# Mutations in a minibinder against a tetratricopeptide repeat protein

The target is a tetratricopeptide repeat protein from Actinomycetes.

Target sequence: MTSEQLNRLLDQALLQGDHDALAGRLDALAREYESGEMSRAAVLVLAAEQWRLAGRPEIALERYQQAAEDGGDVVIDPRAGIADTLFELGRADEARRALAELWDEGGWTPDTALAVAETLVAYGDLPAAHEWATAGVRACQGPTATRDALLRLRYRIRVDLGMPEDQLDAMLDGAG

Starting binder sequence: MSREEKKRLYRRIFYEIYKSDELSDDEKLDLARAVAAAGNRDPEIKAVVRLGRNVLLQIFGVSIRKR

Modelled complex:
């Protein structure tokens, strides 16, 4: 997929609300995939997101699973999307098992940890969300936008859990 | 503002971040995360704001470093 084809597709994703049509086009690009700046796995993740917006989480789950099997580079590990979609489908035990396996494997990016923590907050598992957000902060290699987002989410979780401020919370004051 | 108007607004905001010639890639990601955080509290638009953030992450956040 060329950068120009990708940009046109993403313009449509960001501007239009016809999610099932866009999901179908992304599916076709993944089927016909040869090479490009965006990996096949990343195309599949985008397709899954569109299928969720189209109200088809069962299809989205399949696309996230295909992305995980493909193994190509994505910023957010497709298994975060698998778990989020399983929660949406009411399959919470499967979602938690998938997250436990992801946690045990390690090596996931801070953006993956942020996505998992957001999902766990949305479905009410604040202790697990806190654990993932903390690990996400520690996985950062400096003051990035992702670290700031993780610190802010972690702080909010800790307030909701009634926890006292700690040294990681103090990092929200910036370099001071 | 109606649900559909809010969705259109947030899609437009992410599109403007995406197309900006004035923002660096890191600034685009920071702003995308901030916009998503602001909208994430509203269940009517949560999916749209997550989409916008995730699209920008895939475009501007991809690294040669392994996951």
């Amino acid at each position: 997929m060329t950068s120009e084809q990708l940009n046109r597709l993403l313009d449509q994703a960001l501007l239009q609300g016809d999610h099932d049509a866009l999901a179908g086009r992304l599916d076709a690009l993944a089927r016909e995939y040869e090479s490009g700046e965006m990996s096949r796995a990343a195309v599949l993740v985008l397709a899954a997101e569109q299928w969720r917006l189209a109200g088809r989480p069962e299809i989205a789950l399949e696309r996230y699973q295909q992305a995980a099997e493909d193994g190509g580079d994505v910023v957010i590990d497709p298994r975060a999307g698998i778990a989020d979609t399983l929660f949406e489908l009411g399959r919470a035990d499967e979602a938690r098992r998938a997250l436990a396996e992801l946690w045990d494997e390690g090596g996931w990016t801070p953006d993956t940890a942020l996505a998992v923590a957001e999902t766990l907050v949305a479905y009410g598992d604040l202790p697990a969300a806190h654990e993932w957000a903390t690990a996400g902060v520690r996985a950062c290699q400096g003051p990035t936008a992702t670290r700031d987002a993780l610190l802010r989410l972690r702080y909010r979780i800790r307030v909701d859990l009634g926890m006292p401020e700690d040294q990681l919370d103090a990092m929200l004051d910036g370099a001071g | 503002m109606s649900r559909e108007e809010k969705k259109r607004l947030y899609r437009r905001i992410f599109y403007e971040i995406y197309k900006s010639d004035e923002l660096s890639d890191d600034e685009k990601l920071d702003l995308a995360r901030a916009v998503a955080a602001a909208g994430n509290r509203d269940p009517e638009i949560k999916a749209v704001v997550r989409l916008g953030r995730n699209v920008l992450l895939q475009i501007f956040g991809v690294s040669i470093r392994k996951r």

All structures and binding effects described here are inferred by computation rather than measured.

## L51K and N54K

In the binder's third helix, Leu51 packs against target Glu49 and Leu53, while Asn54 grazes target Glu49 and Ile76. With both changed to lysine, predicted binding drops relative to the reference, the best design so far (here the starting binder). The variant has no reliable pose. Added charge may be unwelcome beside these partly nonpolar surfaces, but neither mutation can be blamed individually.

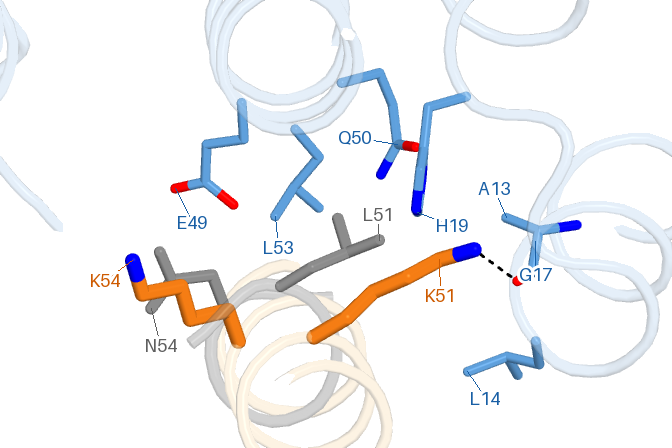
L51K and N54K near target Glu49, Gln50 and Leu53, with old side chains in gray, new ones in orange and target residues in blue. Only one of the repeated predictions is pictured each time, with dashes for its possible hydrogen bonds; a bond that most other predictions lack is treated as absent in the text.

## V55P

Binder Val55, also in the third helix, rests against target Leu10. Per the model, V55P probably impairs recognition of the target, and no dependable pose emerges. Proline lacks the backbone amide hydrogen needed within a helix, so it may distort this binding segment. Val55 stays.

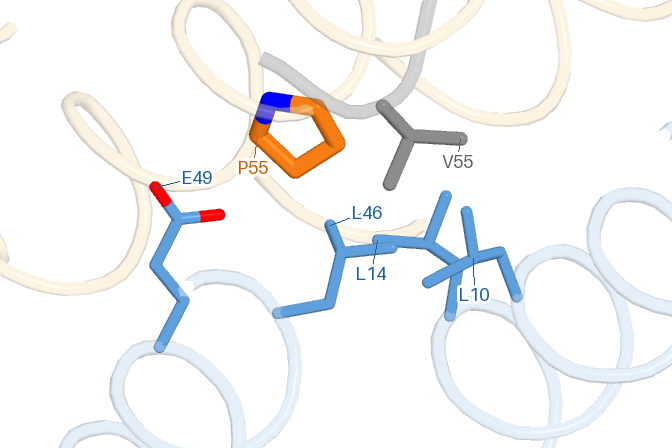
V55P with target Leu10, Leu14, Leu46 and Glu49.

## K46R and A47Q

Earlier in the third helix, binder Lys46 only brushes target Ala122, and Ala47 does the same to target Leu53. Together, K46R and A47Q greatly stabilize the predicted complex, and the variant becomes the reference.

Arg46 packs on target Ala122, while Gln47 lightly touches target Arg52, Leu53 and Glu88. Binder Arg50 gains a salt bridge to target Glu118 and a hydrogen bond to the backbone of target Ala115, and binder Tyr18 now meets target Leu10. The new side chains may seat the helix better, although their contributions cannot be separated.

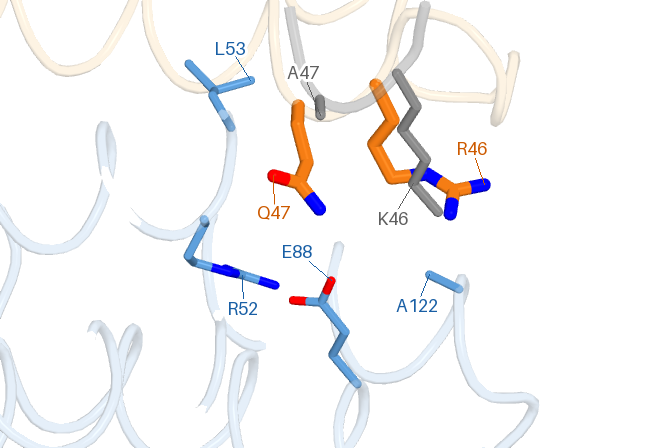
K46R and A47Q with target Arg52, Leu53, Glu88 and Ala122.

## F14W and I59M

Phe14, in the binder's first helix, skims target Leu14, and Ile59, in the third, packs against target Leu6 and Leu10. After F14W and I59M, modelled binding moves downward from the reference.

Trp14 makes no lasting target contact, while Met59 keeps the partners of isoleucine. Binder Asn40 gains a hydrogen bond to target Glu118, but binder Tyr15 loses its packing on target Leu14. The bulkier ring could disturb the first helix, or flexible methionine could fit less snugly.

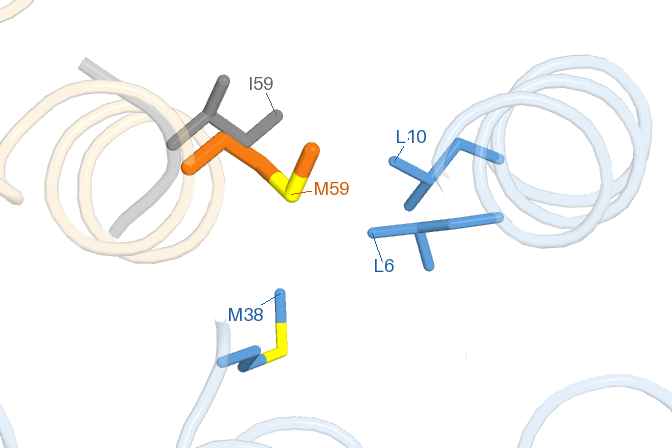
I59M with target Leu6, Leu10 and Met38.

## Y15H and Q47V

Consider Y15H and Q47V. Binder Tyr15, in the first helix, lies against target Asp11, Leu14 and Leu15, and Gln47 lightly touches target Arg52, Leu53 and Glu88. The variant's predicted affinity is lower than that of the reference.

His15 still packs on both leucines and hydrogen-bonds to target Asp11, but Val47 has no consistent partner. Binder Arg46 gains polar contacts with target Asp84 and Tyr123, while binder Gln58 and Arg65 lose contacts with the target's Asp73–Val75 loop. The new polar bonds apparently do not offset these losses and the smaller side chains.

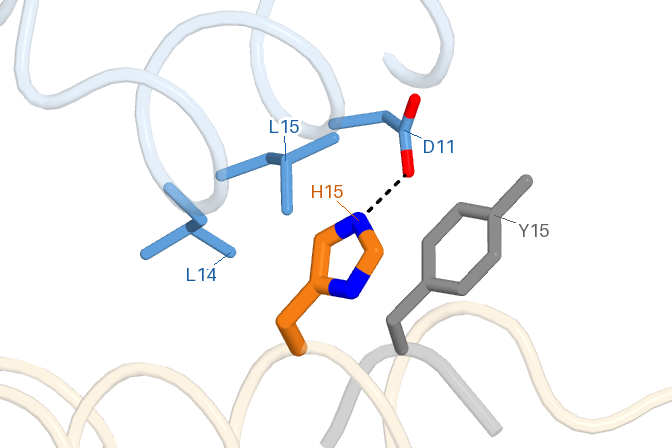
Y15H with target Asp11, Leu14 and Leu15.

## L57G and Q58Y

In the third helix, binder Leu57 packs on target Val75, Ile76 and Asp111. Binder Gln58 packs on target Ala42 and Val74 and hydrogen-bonds to the Val75 backbone. The L57G/Q58Y variant is predicted to bind less tightly than the reference.

Gly57 scarcely reaches target Val75, and Tyr58 rests on target Met38 and Ala42 without the backbone bond. The pose shifts, and despite new contacts elsewhere, binder Arg50 loses its links to target Ala115 and Glu118. A weaker hold on the loop is a plausible cause, as is glycine's tendency to loosen helices.

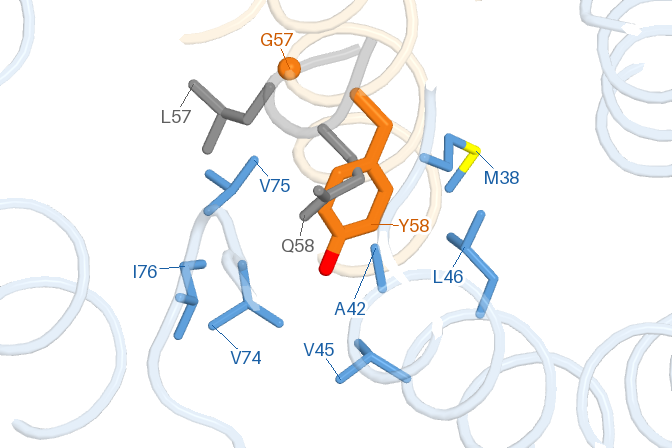
L57G and Q58Y with target Met38, Ala42, Val74, Val75 and Ile76.

## R50K

Binder Arg50, in the third helix, forms salt bridges with target Asp84 and Glu118 and hydrogen bonds with target Thr119 and the Ala115 backbone. With lysine in its place, binding rises sharply in the model, and R50K is carried forward.

Lys50 hydrogen-bonds to target Tyr64 and lies near the like-charged target Arg52. Binder Arg46 also approaches Arg52 and takes up a salt bridge with target Asp84, and binder Asn40 bonds to the backbone of target Glu118. Binder Tyr18 and Asp30 lose some contacts. These exchanges do not readily explain so large a gain, though the smaller charged group may be easier to accommodate.

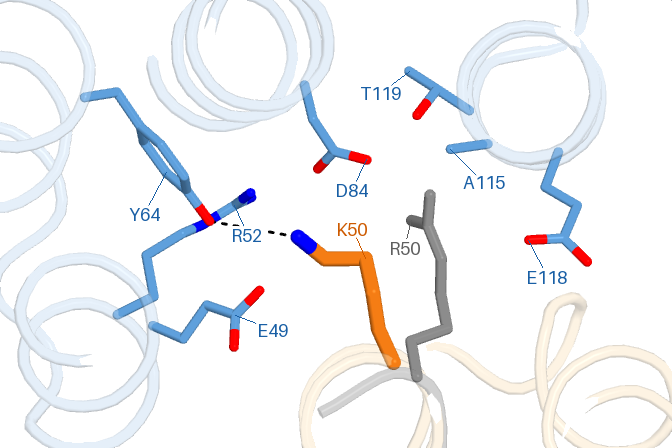
R50K with target Arg52, Tyr64, Asp84, Glu118 and Thr119.

## R65K

Near the binder's C terminus, Arg65 forms a salt bridge with target Asp73 and packs on target Val75. Per the model, R65K probably leaves recognition intact, and the reference is retained. Lys65 has no persistent target contact, while binder Gln47 gains a hydrogen bond to target Asp84. The terminal salt bridge seems dispensable, perhaps because it is exposed to solvent.

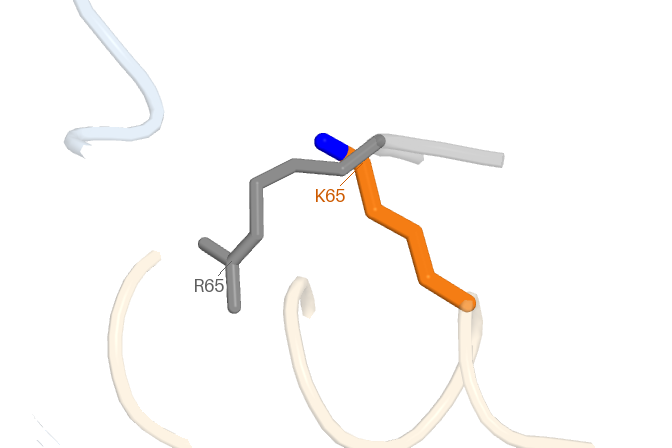
R65K, with the old binder laid onto the new pose and no target residue near enough to draw.

## Y18K and G52L

Binder Tyr18, in the first helix, packs on target Asp11 and Leu14, while Gly52, in the third, only grazes target Leu14. The combination of Y18K and G52L stabilizes the computed complex and becomes the reference.

Lys18 forms a salt bridge with target Asp11, hydrogen-bonds to target Asn7 and packs on target Leu10. Leu52 packs on target Leu53. The pose shifts, bringing binder Arg11 into hydrogen bonds with the backbone of target Leu14 and Leu15, while binder Asn40 leaves target Glu118. Charge pairing and the replacement of a helical glycine could both help.

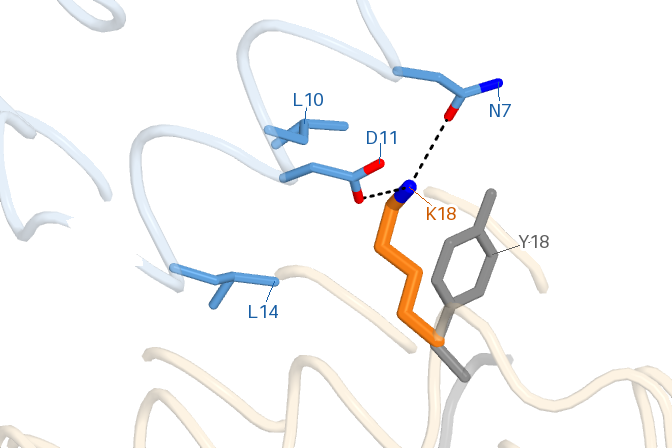
Y18K with target Asn7, Leu10, Asp11 and Leu14.

## R41H and L52N

Arg41, in the binder's second helix, sits near the like-charged target Arg156, and binder Leu52 packs on target Leu53. After R41H and L52N, predicted binding moves neither up nor down appreciably, so the reference stands.

His41 barely reaches target Arg156, and Asn52 only brushes target Leu14 and Leu53. Binder Arg11, Lys50 and Leu51 also lose some contacts. Relief of repulsion may offset lost packing, or neither position may matter much.

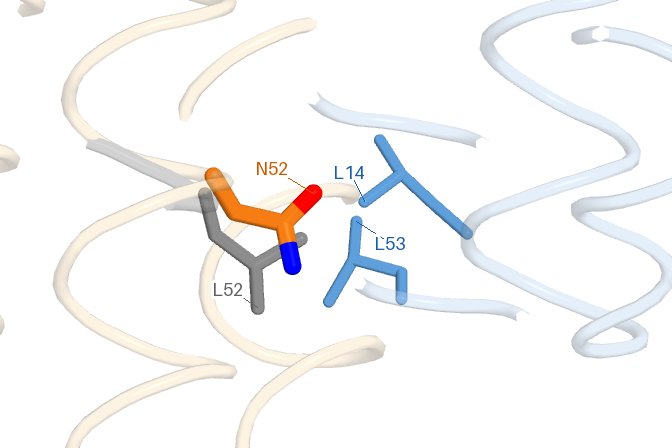
L52N with target Leu14 and Leu53.

## R41P and L52N

Consider R41P with L52N, again replacing the binder arginine near target Arg156 and the binder leucine on target Leu53. Predicted affinity is essentially neither raised nor lowered, and neither mutation is kept.

Pro41 has no stable target contact, Asn52 again touches only lightly, and binder Arg11, Arg46 and Lys50 shed some interactions. Tolerance of both histidine and proline suggests that position 41 contributes little.

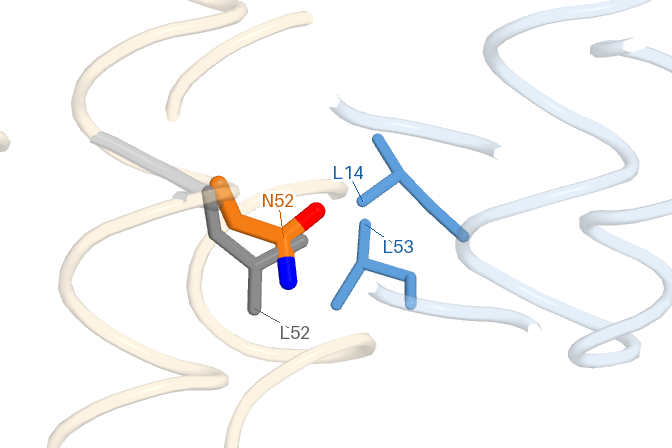
L52N, here in the R41P variant, with target Leu14 and Leu53.

## K66Y

Binder Lys66, the penultimate residue, makes glancing contact with target Glu37. The K66Y variant is expected to bind about as tightly as the reference and is not adopted. Tyr66 merely skims target Val74, so this position probably lies too far out for a ring to bury useful surface.

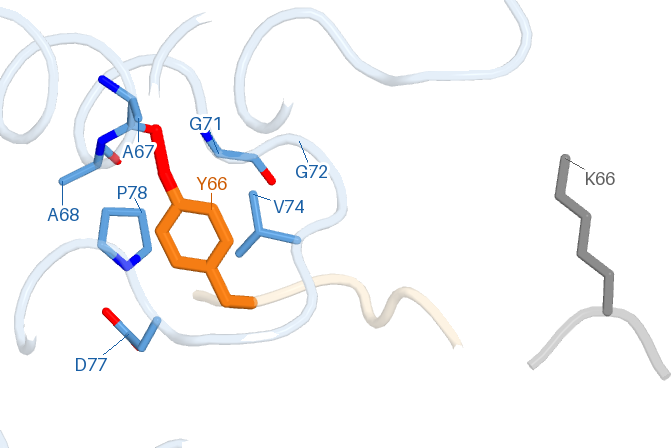
K66Y, with the old binder laid onto the new pose, near target Gly72, Val74 and Asp77.

## L52W

Binder Leu52 packs only on target Leu53. With tryptophan there, modelled binding holds about steady, and leucine is retained.

Trp52 spreads across target Leu10, Ala13, Leu14, His19, Gln50 and Leu53. However, binder Arg11 loses contact with target Gly17 and the Leu15 backbone, and binder Leu51 loses target Glu49. The ring may gain surface at its neighbors' expense. Taken with the asparagine variants, this suggests that position 52 is permissive.

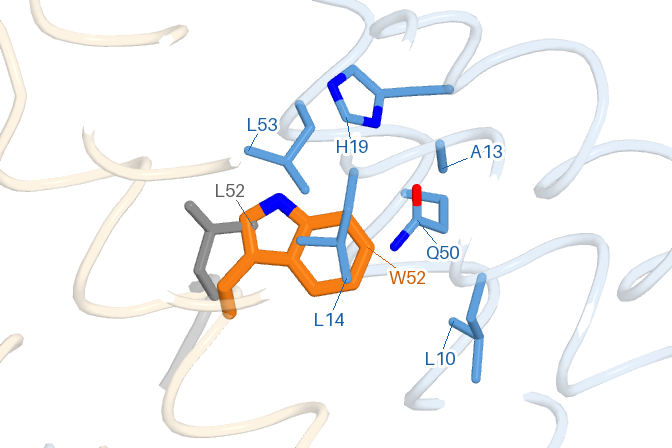
L52W with target Leu10, Ala13, Leu14, His19, Gln50 and Leu53.

## R12F and F14L

In the first helix, binder Arg12 grazes target Leu14 and Leu15, and binder Phe14 grazes target Leu14. Per the model, R12F with F14L probably impairs recognition, so the reference stays.

Both new residues keep the same faint contacts, and binder Arg11 loses its bond to the backbone of target Leu15. The interface offers little explanation. Both variants that replace Phe14 fare worse, hinting at a role in the binder's own fold, but each carries a second mutation.

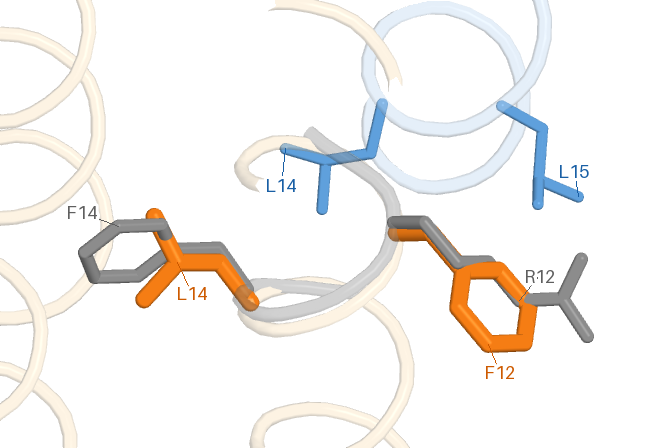
R12F and F14L with target Leu14 and Leu15.

## K19R and R65V

Binder Lys19, in the first helix, forms a salt bridge with target Asp11. Binder Arg65 pairs with target Asp73, bonds to the Val74 backbone and packs on Val75. Together, K19R and R65V leave the predicted complex about as stable as before and are not carried forward.

Arg19 makes no sustained target contact, and Val65 only brushes target Val75. As with R65K, the terminal salt bridge appears expendable, and binder Lys18 may suffice to pair with target Asp11.

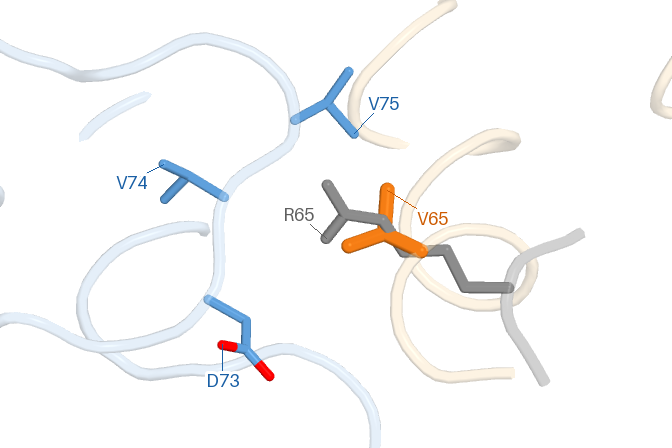
R65V with target Asp73, Val74 and Val75.

## R11E

Binder Arg11, in the first helix, hydrogen-bonds to the backbone of target Leu14 and Leu15 and packs on target Leu14 and Gly17. Computed binding after R11E shows no clear movement either way, and the reference is unchanged. Glu11 still packs on target Leu14 and hydrogen-bonds to target His19. This edge of the site seems to accept either charge, each finding its own polar partner.

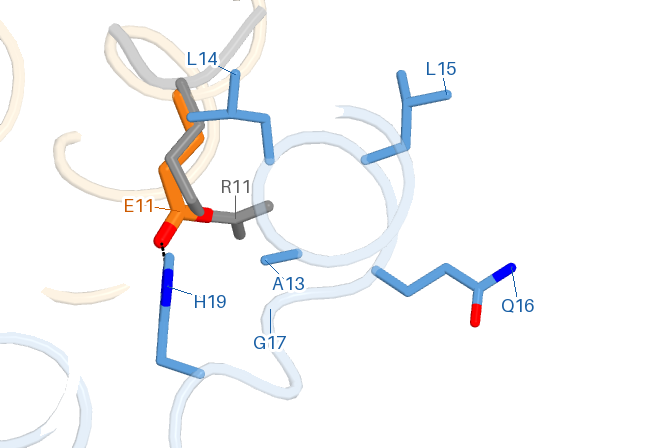
R11E with target Leu14, Leu15, Gly17 and His19.

## V48D and L51E

Consider V48D and L51E in the third helix, where binder Val48 packs on target Leu53, and binder Leu51 on target Glu49, Arg52 and Leu53. Predicted affinity is lowered relative to the reference.

Both acids keep those packing partners. Glu51 adds a salt bridge to target Arg52 and a hydrogen bond to target Tyr64, but lies close to the like-charged target Glu49. Binder Gln47 loses its bond to target Glu88, and binder Lys50 moves from target Glu118 to Ala115. Burying charges against target Leu53 probably costs more than the new bonds return, consistent with the L51K/N54K result.

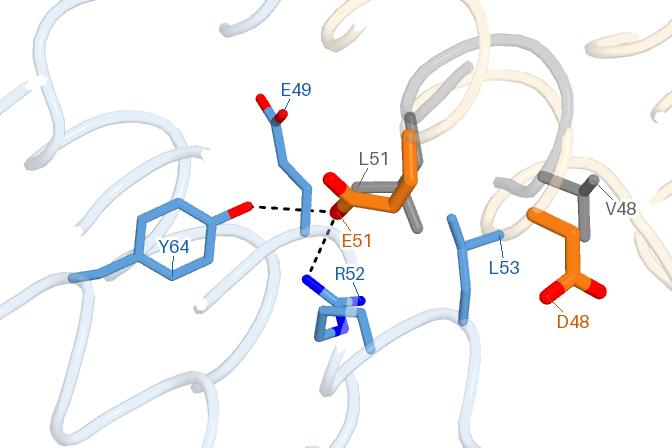
V48D and L51E with target Glu49, Arg52, Leu53 and Tyr64.

## The final design

The best design carries Y18K, K46R, A47Q, R50K and G52L. It is predicted to bind far better than the starting binder, with a confidently modelled interface.

Final binder sequence: MSREEKKRLYRRIFYEIKKSDELSDDEKLDLARAVAAAGNRDPEIRQVVKLLRNVLLQIFGVSIRKR

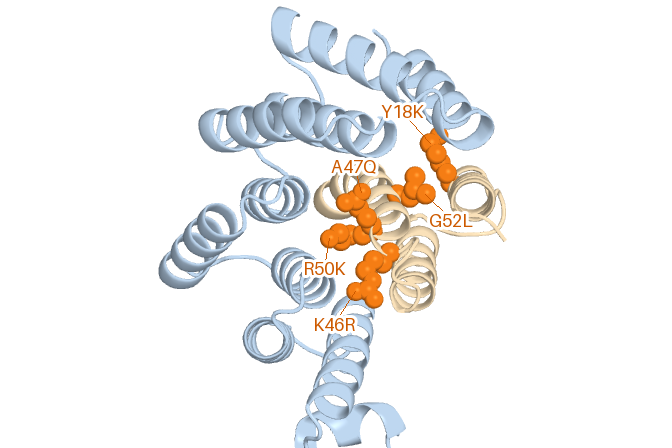
The final complex, with the target in pale blue, the binder in pale orange and side chains that differ from the start as orange spheres.

## What the predictions favor

The binder's third helix carries most of the interface. The predictions favor nonpolar residues at binder positions 48, 51, 55 and 59, facing target Leu10, Leu46 and Leu53. They also favor Arg46 and Gln47 as a pair, beside target Ala122 and Glu88, and lysine over arginine at 50. In the final model, Lys50 engages target Asp84, Glu118 and Thr119. Binder Leu57 and Gln58, the latter bonded to the backbone of target Val75, are best kept.

In the first helix, Tyr15 covers target Leu14 and Leu15, and Lys18, favored together with Leu52, complements target Asp11. Binder Arg33 and Arg53 pair with target Asp111 and Glu118, although their importance is untested. Binder positions 11, 19, 41, 52, 65 and 66 tolerate the replacements tried.

The predictions disfavor proline at 55 and, on the evidence of paired mutations, charges at 48, 51 and 54, glycine at 57 and replacement of Phe14. Additional contacts alone do not ensure better predicted binding.